# Reshaping a minibinder for a ParB dimerisation domain

The starting design is an 86-residue minibinder that lays its fifth strand alongside a strand of its target, the ParB C-terminal dimerisation domain-containing protein from Stenotrophomonas.

Target sequence: MDQLAEIERLQAAGKLQREMAVILGLSRPRVANLVRVLALPAFLLELVRSGELTPKHGELLAGIKDSAVQRRLGESALAGRWTTARLAKEIDRSRGKRDRDDVHKDADIAHLERRLGEHLGTTVQIETGAGHGGALRLFYTDLDTLSGLLERLGFSE

Starting design: GIRLIRAKRKKNSITLEFQVDEDSKIFLFYSSRLEILILNFENSSGDYFNLVIDNVKKEDVSIEILRKFAEIFVEILRKLGILPPN

Predicted starting complex, target first:
Amino acid sequence: MDQLAEIERLQAAGKLQREMAVILGLSRPRVANLVRVLALPAFLLELVRSGELTPKHGELLAGIKDSAVQRRLGESALAGRWTTARLAKEIDRSRGKRDRDDVHKDADIAHLERRLGEHLGTTVQIETGAGHGGALRLFYTDLDTLSGLLERLGFSE
Amino acid sequence: GIRLIRAKRKKNSITLEFQVDEDSKIFLFYSSRLEILILNFENSSGDYFNLVIDNVKKEDVSIEILRKFAEIFVEILRKLGILPPN
Repeated sequence: MDQLAEIERLQAAGKLQREMAVILGLSRPRVANLVRVLALPAFLLELVRSGELTPKHGELLAGIKDSAVQRRLGESALAGRWTTARLAKEIDRSRGKRDRDDVHKDADIAHLERRLGEHLGTTVQIETGAGHGGALRLFYTDLDTLSGLLERLGFSE
Repeated sequence: GIRLIRAKRKKNSITLEFQVDEDSKIFLFYSSRLEILILNFENSSGDYFNLVIDNVKKEDVSIEILRKFAEIFVEILRKLGILPPN
């Protein structure tokens, strides 16, 4: 639990990773992994700091170069309560033998994107992964936009 | 419809779990600190799909509203062909 906080403290104190390893009684590879976790984008780092994701989840996410893929997989692991084994599997699927987009975006998906965006009055992105995953992102800037979405979808407050 | 199976509230987050049918579930995570709402659909085959809504203020959130978002998510999944039509 406290290892990430201890690494952060020692890094702020100017300690070298080999010094951190001695001070904390950790292997040098373990220290290096925790330092990489500290370099996560703020959104993901906060999830690890709060305990919503484990440091091991953070280590796996830190290895993803594409920031959009990194965020999507972090969100999925969080909400879906994925094990680290599951997250590792999905990371491999996202980059290994399938690192290119599908040749053609499904016309039904593109159509739905436009219709939802027009209906909701906001930008809608539908992400479809190669074979297994996807996401829908709604981009809101204020409370009035969210209330409008709920009303347009038939919800009363 | 969907059935709430589990709810967990922490100081800064809410987690809900819904059963959609025998083979699929929706997990919902809300963080007041990050002001984000994430819904995750998953079936027994390991297919998954997320709905992510940013900038969701704490004062706008209740269990009733979160359940409504899960119902909306089911309808979106049907339109996308990820869930069969009702």

Binder residues Tyr48, Asn50 and Val52 make backbone hydrogen bonds along the target's His132 to Leu138. The binder's third and fourth strands cover the target helix around Ala79, while its own helix meets target Leu146 and Phe155.

All structures and binding effects here come from a computer model, not from experiment. Each round alters the template, meaning the best design so far. Residues belong to the binder unless marked as the target's.

## Round 1: Trp48 and Gly55

What happens with tryptophan in place of Tyr48, on the fifth strand, and glycine in place of Asn55, in a loop? The pair is predicted to boost binding and enters the template.

Tyrosine hydrogen-bonds to target Arg72. The larger indole rests against that residue, reaches target Leu73 and hydrogen-bonds to target Glu90. Position 55 only grazes the target either way, so tryptophan is the likelier contributor, though it is not tested alone.

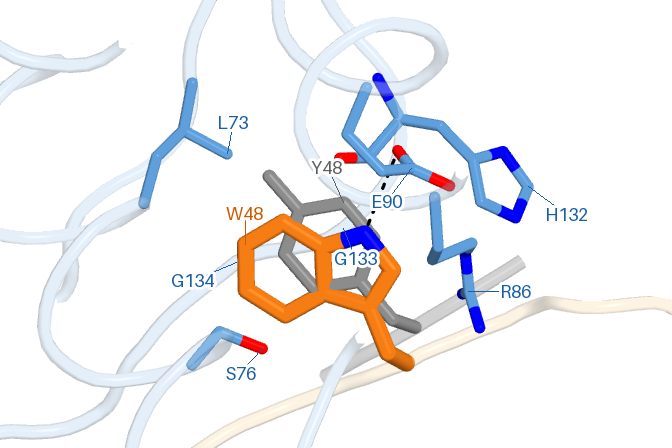
Tryptophan in place of Tyr48 near target Leu73 and Glu90, with the old side chain gray, the new one orange and target residues blue. Throughout, dashed lines are the polar contacts of just the one model drawn; a bond that most other predictions lack is treated as absent in the text.

## Round 2: Gln47 and Gln48

How does that strand take glutamine in place of both Asp47 and Trp48? The calculation disfavors the pair.

Gln47 sits closer to target His132, and Gln48 keeps the backbone pairing. Of tryptophan's broad packing, however, only the contact with target Trp82 survives, suggesting that a slim polar chain underfills this site.

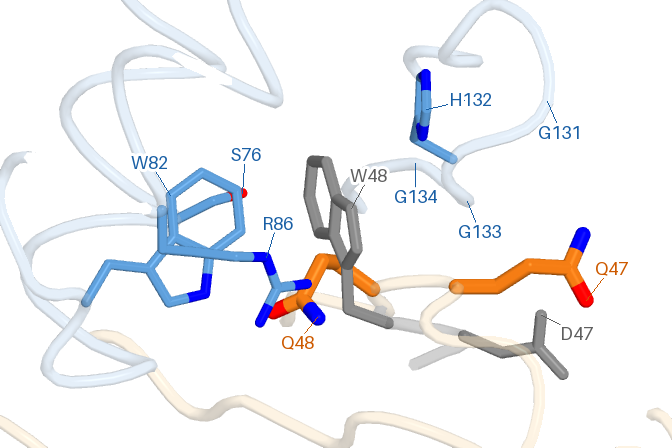
Glutamine in place of Asp47 and Trp48, near target Trp82 and His132.

## Round 3: Leu42 and Trp54

What about leucine in place of Glu42, on the fourth strand, and tryptophan in place of Asp54, on the fifth? Together they are expected to hurt.

Trp54 gains packing against target Arg137 and Phe139. Leucine, though, cannot reproduce glutamate's hydrogen bond to target Trp82 or its salt bridge with target Arg86, and that loss may outweigh the gain.

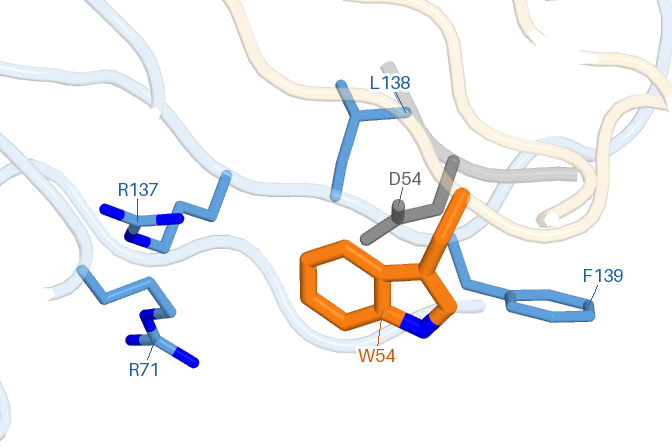
Tryptophan in place of Asp54, near target Arg71, Arg137 and Phe139.

## Round 4: His40 and Val75

What follows from histidine in place of Asn40, on the fourth strand, and valine in place of Glu75, in the helix? This design is more likely to bind, by the model, and becomes the template.

Histidine adds contact with target Trp82, plausibly a good neighbor for a ring, while the hydrogen bond to target Ser76 passes from position 40 to Asn50. Glu75 only brushes target Phe155 and Val75 has no lasting contact, leaving that swap's share unclear.

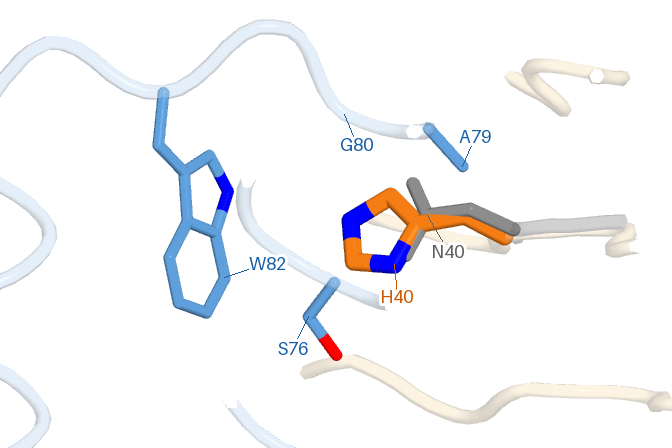
Histidine in place of Asn40, near target Ser76, Ala79 and Trp82.

## Round 5: Leu40 and Pro48

Where do leucine in place of His40 and proline in place of Trp48 lead? They are predicted to be strongly deleterious.

The model cannot place this binder reliably, so any explanation rests on the old contacts. Both rings that meet target Trp82 are gone, and proline, lacking a backbone NH, probably disrupts strand pairing too.

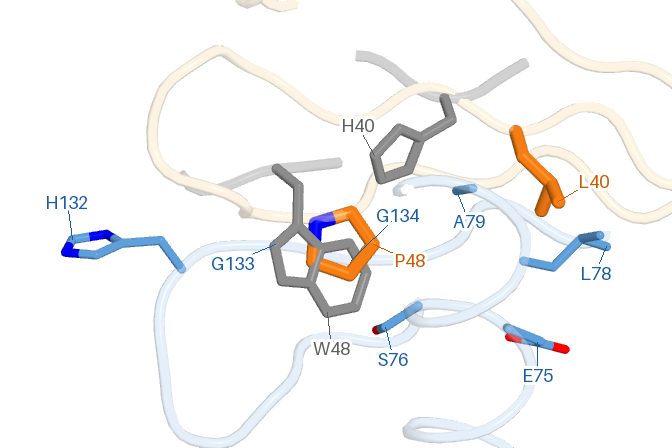
Leucine in place of His40 and proline in place of Trp48, with target Ser76, Ala79 and Gly134.

## Round 6: Met49 and Gly50

What would you expect from methionine in place of Phe49 and glycine in place of Asn50, midway along the fifth strand? The swaps are predicted to diminish binding sharply.

No dependable arrangement emerges. In the template, Phe49 lies over target Gly134 to Leu136, and Asn50 hydrogen-bonds to target Ser76. Losing these side chains, with flexible glycine in mid-strand, may loosen the paired edge.

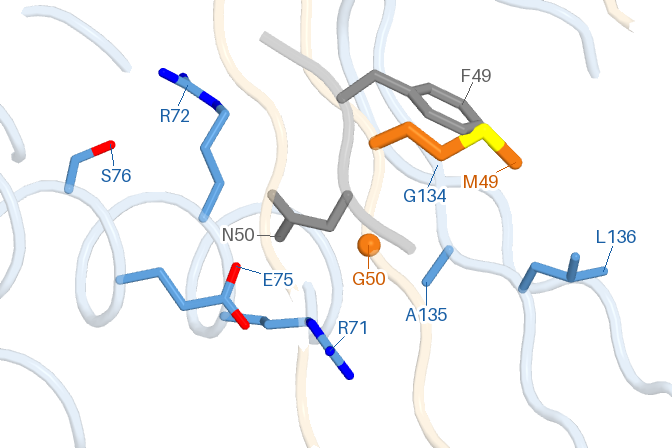
Methionine in place of Phe49 and glycine in place of Asn50, with target Ser76, Ala135 and Leu136.

## Round 7: Tyr42 and Gln48

How does tyrosine in place of Glu42 combine with glutamine in place of Trp48? By the model, the result is far less likely to bind.

Both new residues merely skim the target. The links from Glu42 to target Trp82 and Arg86 vanish along with tryptophan's packing, so the large drop may reflect two neighboring holds failing together.

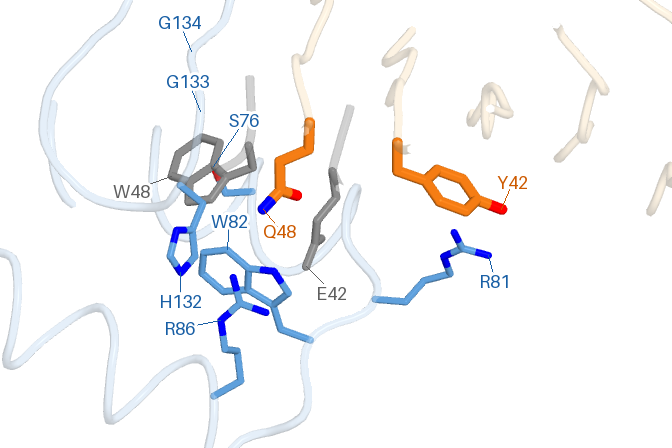
Tyrosine in place of Glu42 and glutamine in place of Trp48, near target Trp82 and Arg86.

## Round 8: Asp46 and Gly69

What comes of aspartate in place of Gly46, on the fifth strand, and glycine in place of Phe69, in the helix? The pair is predicted to be neutral, so the template stays.

Asp46 adds salt bridges with target Arg86 and Lys89 but approaches the like-charged target Glu90. Gly69 gives up packing on target Leu146, Leu149 and Leu150. Gains and losses may cancel, or both may be small.

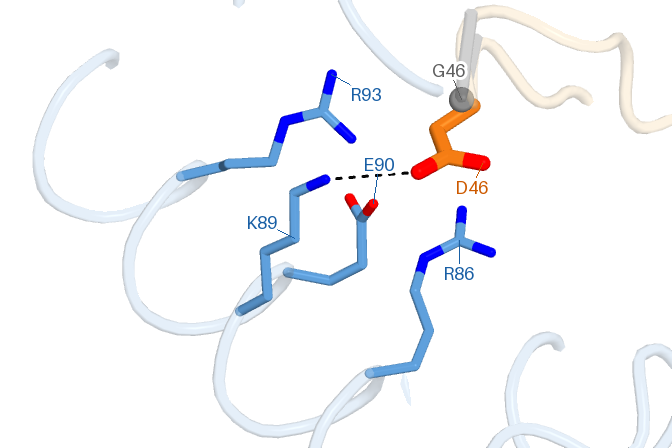
Aspartate in place of Gly46, near target Arg86, Lys89 and Glu90.

## Round 9: Thr53 and Phe65

And threonine in place of Ile53, on the fifth strand, with phenylalanine in place of Ile65, in the helix? The calculation shows no real preference, and neither is kept.

Threonine retains isoleucine's contact with target Leu138 and adds a hydrogen bond to its backbone. Position 65 shifts from target Leu146 to Leu143, apparently an even hydrophobic trade.

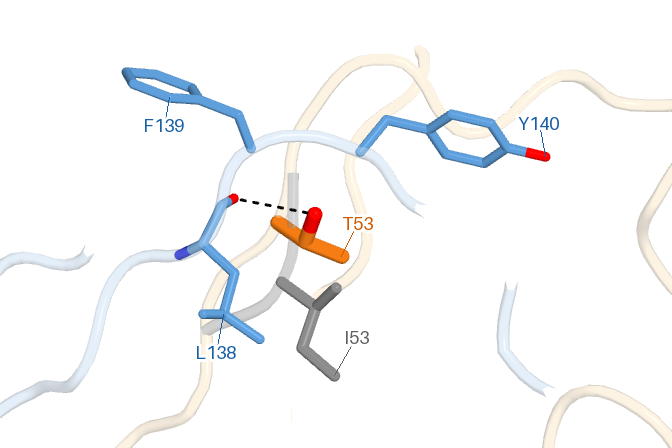
Threonine in place of Ile53, near target Leu138 and Tyr140.

## Round 10: Pro69 and Gln80

How does the helix respond to proline in place of Phe69 and glutamine in place of Leu80? Predicted binding hardly moves, and the template stands.

Proline loses phenylalanine's packing on the target's leucines, while position 80 remains at the fringe of target Leu112. Proline usually strains a helix, so the contacts do not explain this tolerance, but it fits round 8 in suggesting that Phe69 is dispensable.

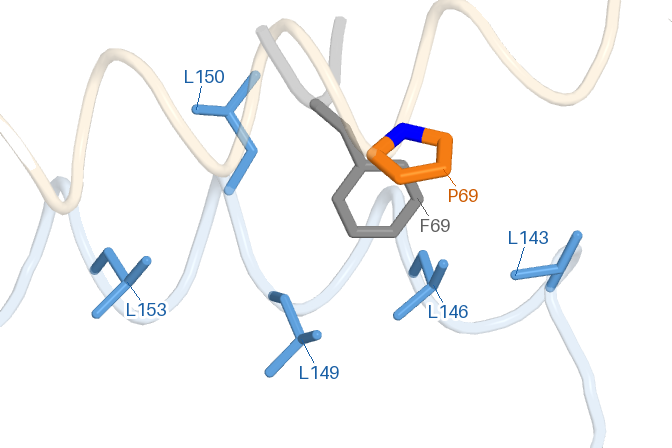
Proline in place of Phe69, with target Leu143, Leu146 and Leu150.

## Round 11: Tyr29 and Glu54

What do tyrosine in place of Phe29, on the third strand, and glutamate in place of Asp54 do? They are expected neither to help nor to hurt, and are set aside.

The new hydroxyl hydrogen-bonds to target Glu52, and the longer acid reaches target Arg137 as well as Arg71. Exposed polar pairs compete with water and may gain little, and some packing by the binder's helix is lost.

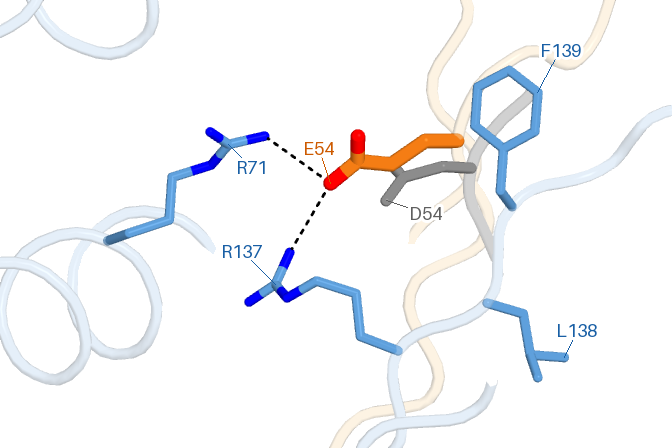
Glutamate in place of Asp54, near target Arg71 and Arg137.

## Round 12: Tyr60 and Asn68

What about tyrosine in place of Asp60, in a loop, and asparagine in place of Lys68, in the helix? The pair is predicted to be beneficial, and both join the template.

Where aspartate scarcely reaches target Leu146, tyrosine rests against target Thr141 and Asp142. Position 68 trades packing on target Leu150 for a hydrogen bond to target Glu151. Either the ring's added surface or the amide's bond could be responsible.

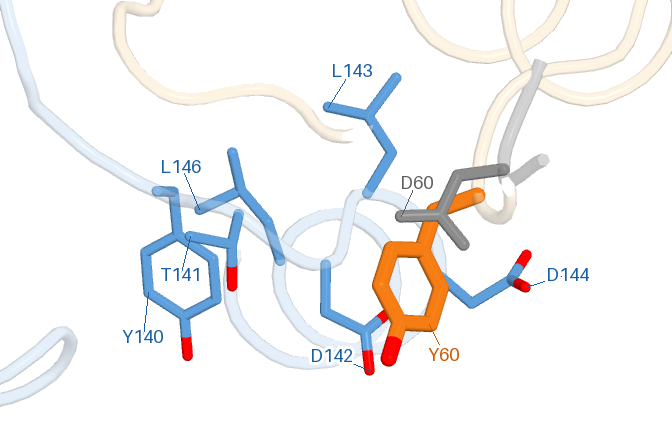
Tyrosine in place of Asp60, near target Thr141 and Asp142.

## Round 13: Ala45 and Ile51

How do alanine in place of Ser45, in a loop, and isoleucine in place of Leu51, on the fifth strand, fare? Their predicted effect is neutral, leaving the template as it is.

Position 45 has no stable contact either way. Isoleucine keeps leucine's contact with target Leu136 and adds target Leu138, so either hydrophobic shape seems to serve.

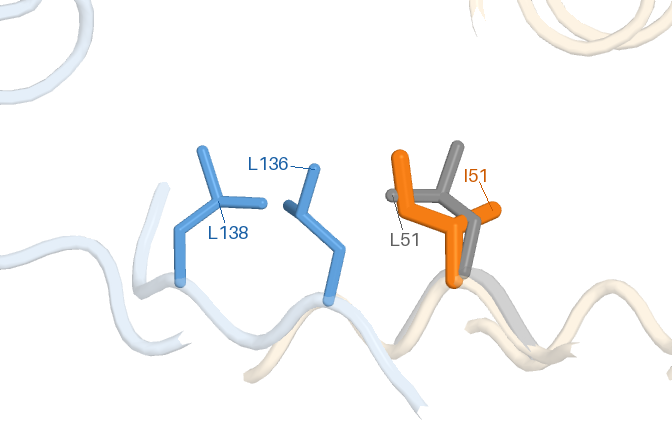
Isoleucine in place of Leu51, near target Leu136 and Leu138.

## Round 14: Phe40 and Glu50

What happens with phenylalanine in place of His40 and glutamate in place of Asn50? The combination is disfavored by the calculation.

Phenylalanine covers much the same patch as histidine. Glutamate keeps the hydrogen bond to target Ser76 but brings negative charge close to target Glu75. Repulsion is a plausible cause, although Glu42 also loses its bond to target Trp82.

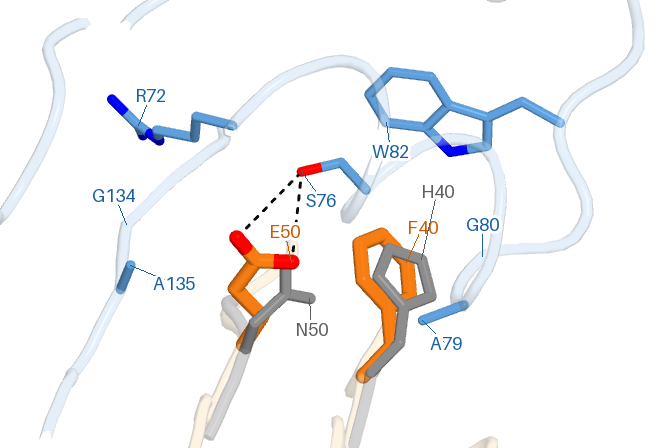
Phenylalanine in place of His40 and glutamate in place of Asn50, near target Ser76 and Trp82.

## Round 15: Tyr29 and Phe56

What if tyrosine in place of Phe29 comes with phenylalanine in place of Val56, in a loop? This is predicted to diminish binding.

Tyr29 again bonds to target Glu52, while Phe56 loses valine's packing on target Leu143. Since Tyr29 belongs to a neutral pair in round 11, suspicion falls on the bulk at 56, though neither swap is isolated.

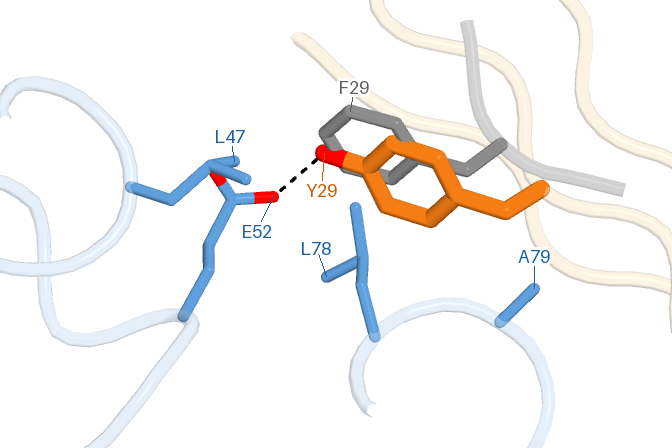
Tyrosine in place of Phe29, near target Glu52, Leu78 and Ala79.

## Round 16: Ala47 and Trp65

Where do alanine in place of Asp47 and tryptophan in place of Ile65 take the design? They make it less likely to bind, by the model.

Alanine gives up only a faint touch on target His132. Position 65 moves from target Leu143 to Leu146, and Asp54 loses a backbone bond to target Leu138. Perhaps the large ring nudges the strand's end out of position.

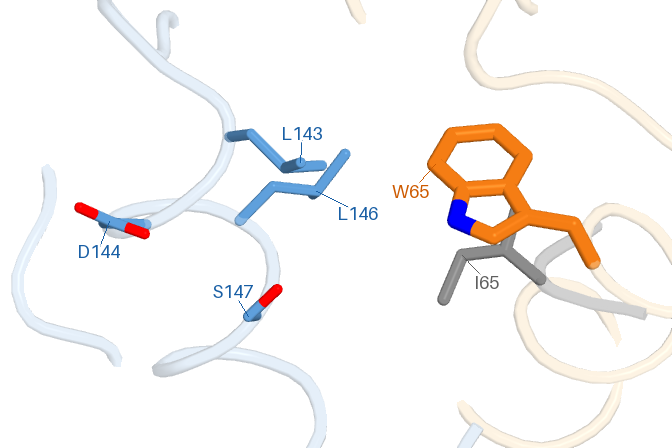
Tryptophan in place of Ile65, near target Leu143 and Leu146.

## Round 17: Ala56 and Leu68

What results from alanine in place of Val56 and leucine in place of Asn68? The pair is predicted to be neutral and is not adopted.

Alanine still reaches target Leu143. Leucine replaces the hydrogen bond to target Glu151 with packing on that residue and target Ser147, suggesting that the bond is not essential.

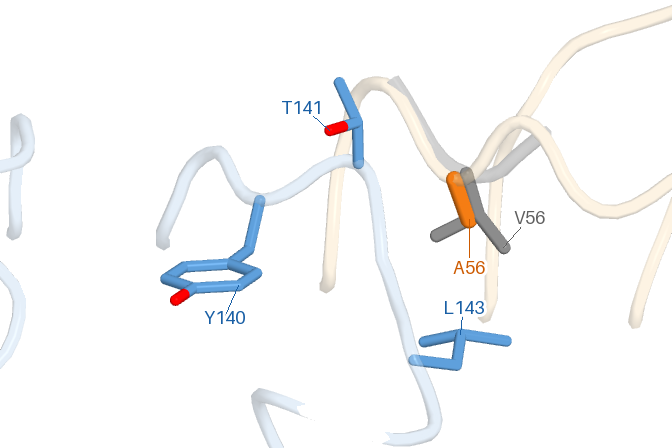
Alanine in place of Val56, near target Tyr140 and Leu143.

## The design with His40, Trp48, Gly55, Tyr60, Asn68 and Val75

The best design overall is the template from round 12, which also carries the swaps of rounds 1 and 4. The calculation favors it strongly over the start and models its interface with confidence.

Final design: GIRLIRAKRKKNSITLEFQVDEDSKIFLFYSSRLEILILHFENSSGDWFNLVIDGVKKEYVSIEILRNFAEIFVVILRKLGILPPN

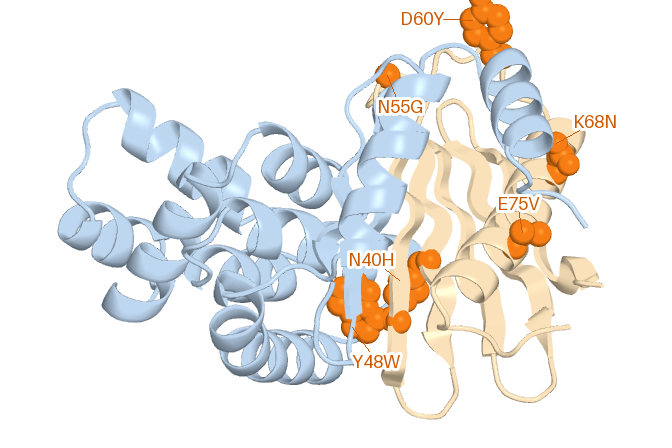
The final complex, with the target pale blue, the binder pale orange and side chains that differ from the start as orange spheres.

So what does this target want? The predictions favor an intact binder strand paired along target His132 to Tyr140. They favor tryptophan at 48, histidine at 40 and glutamate at 42, gathered around target Trp82 and Arg86, with phenylalanine at 49, a neutral amide at 50 and a branched hydrophobic residue at 51. Because swaps come in pairs, each individual preference is an inference.

Further along, the model favors a small side chain at 56 and possibly tyrosine at 60, while positions 53, 68 and 69 appear tolerant. It disfavors designs with proline at 48 or glycine at 50, glutamine at 48, no acid at 42, an acid at 50 beside target Glu75, or as much bulk as phenylalanine at 56 or tryptophan at 65.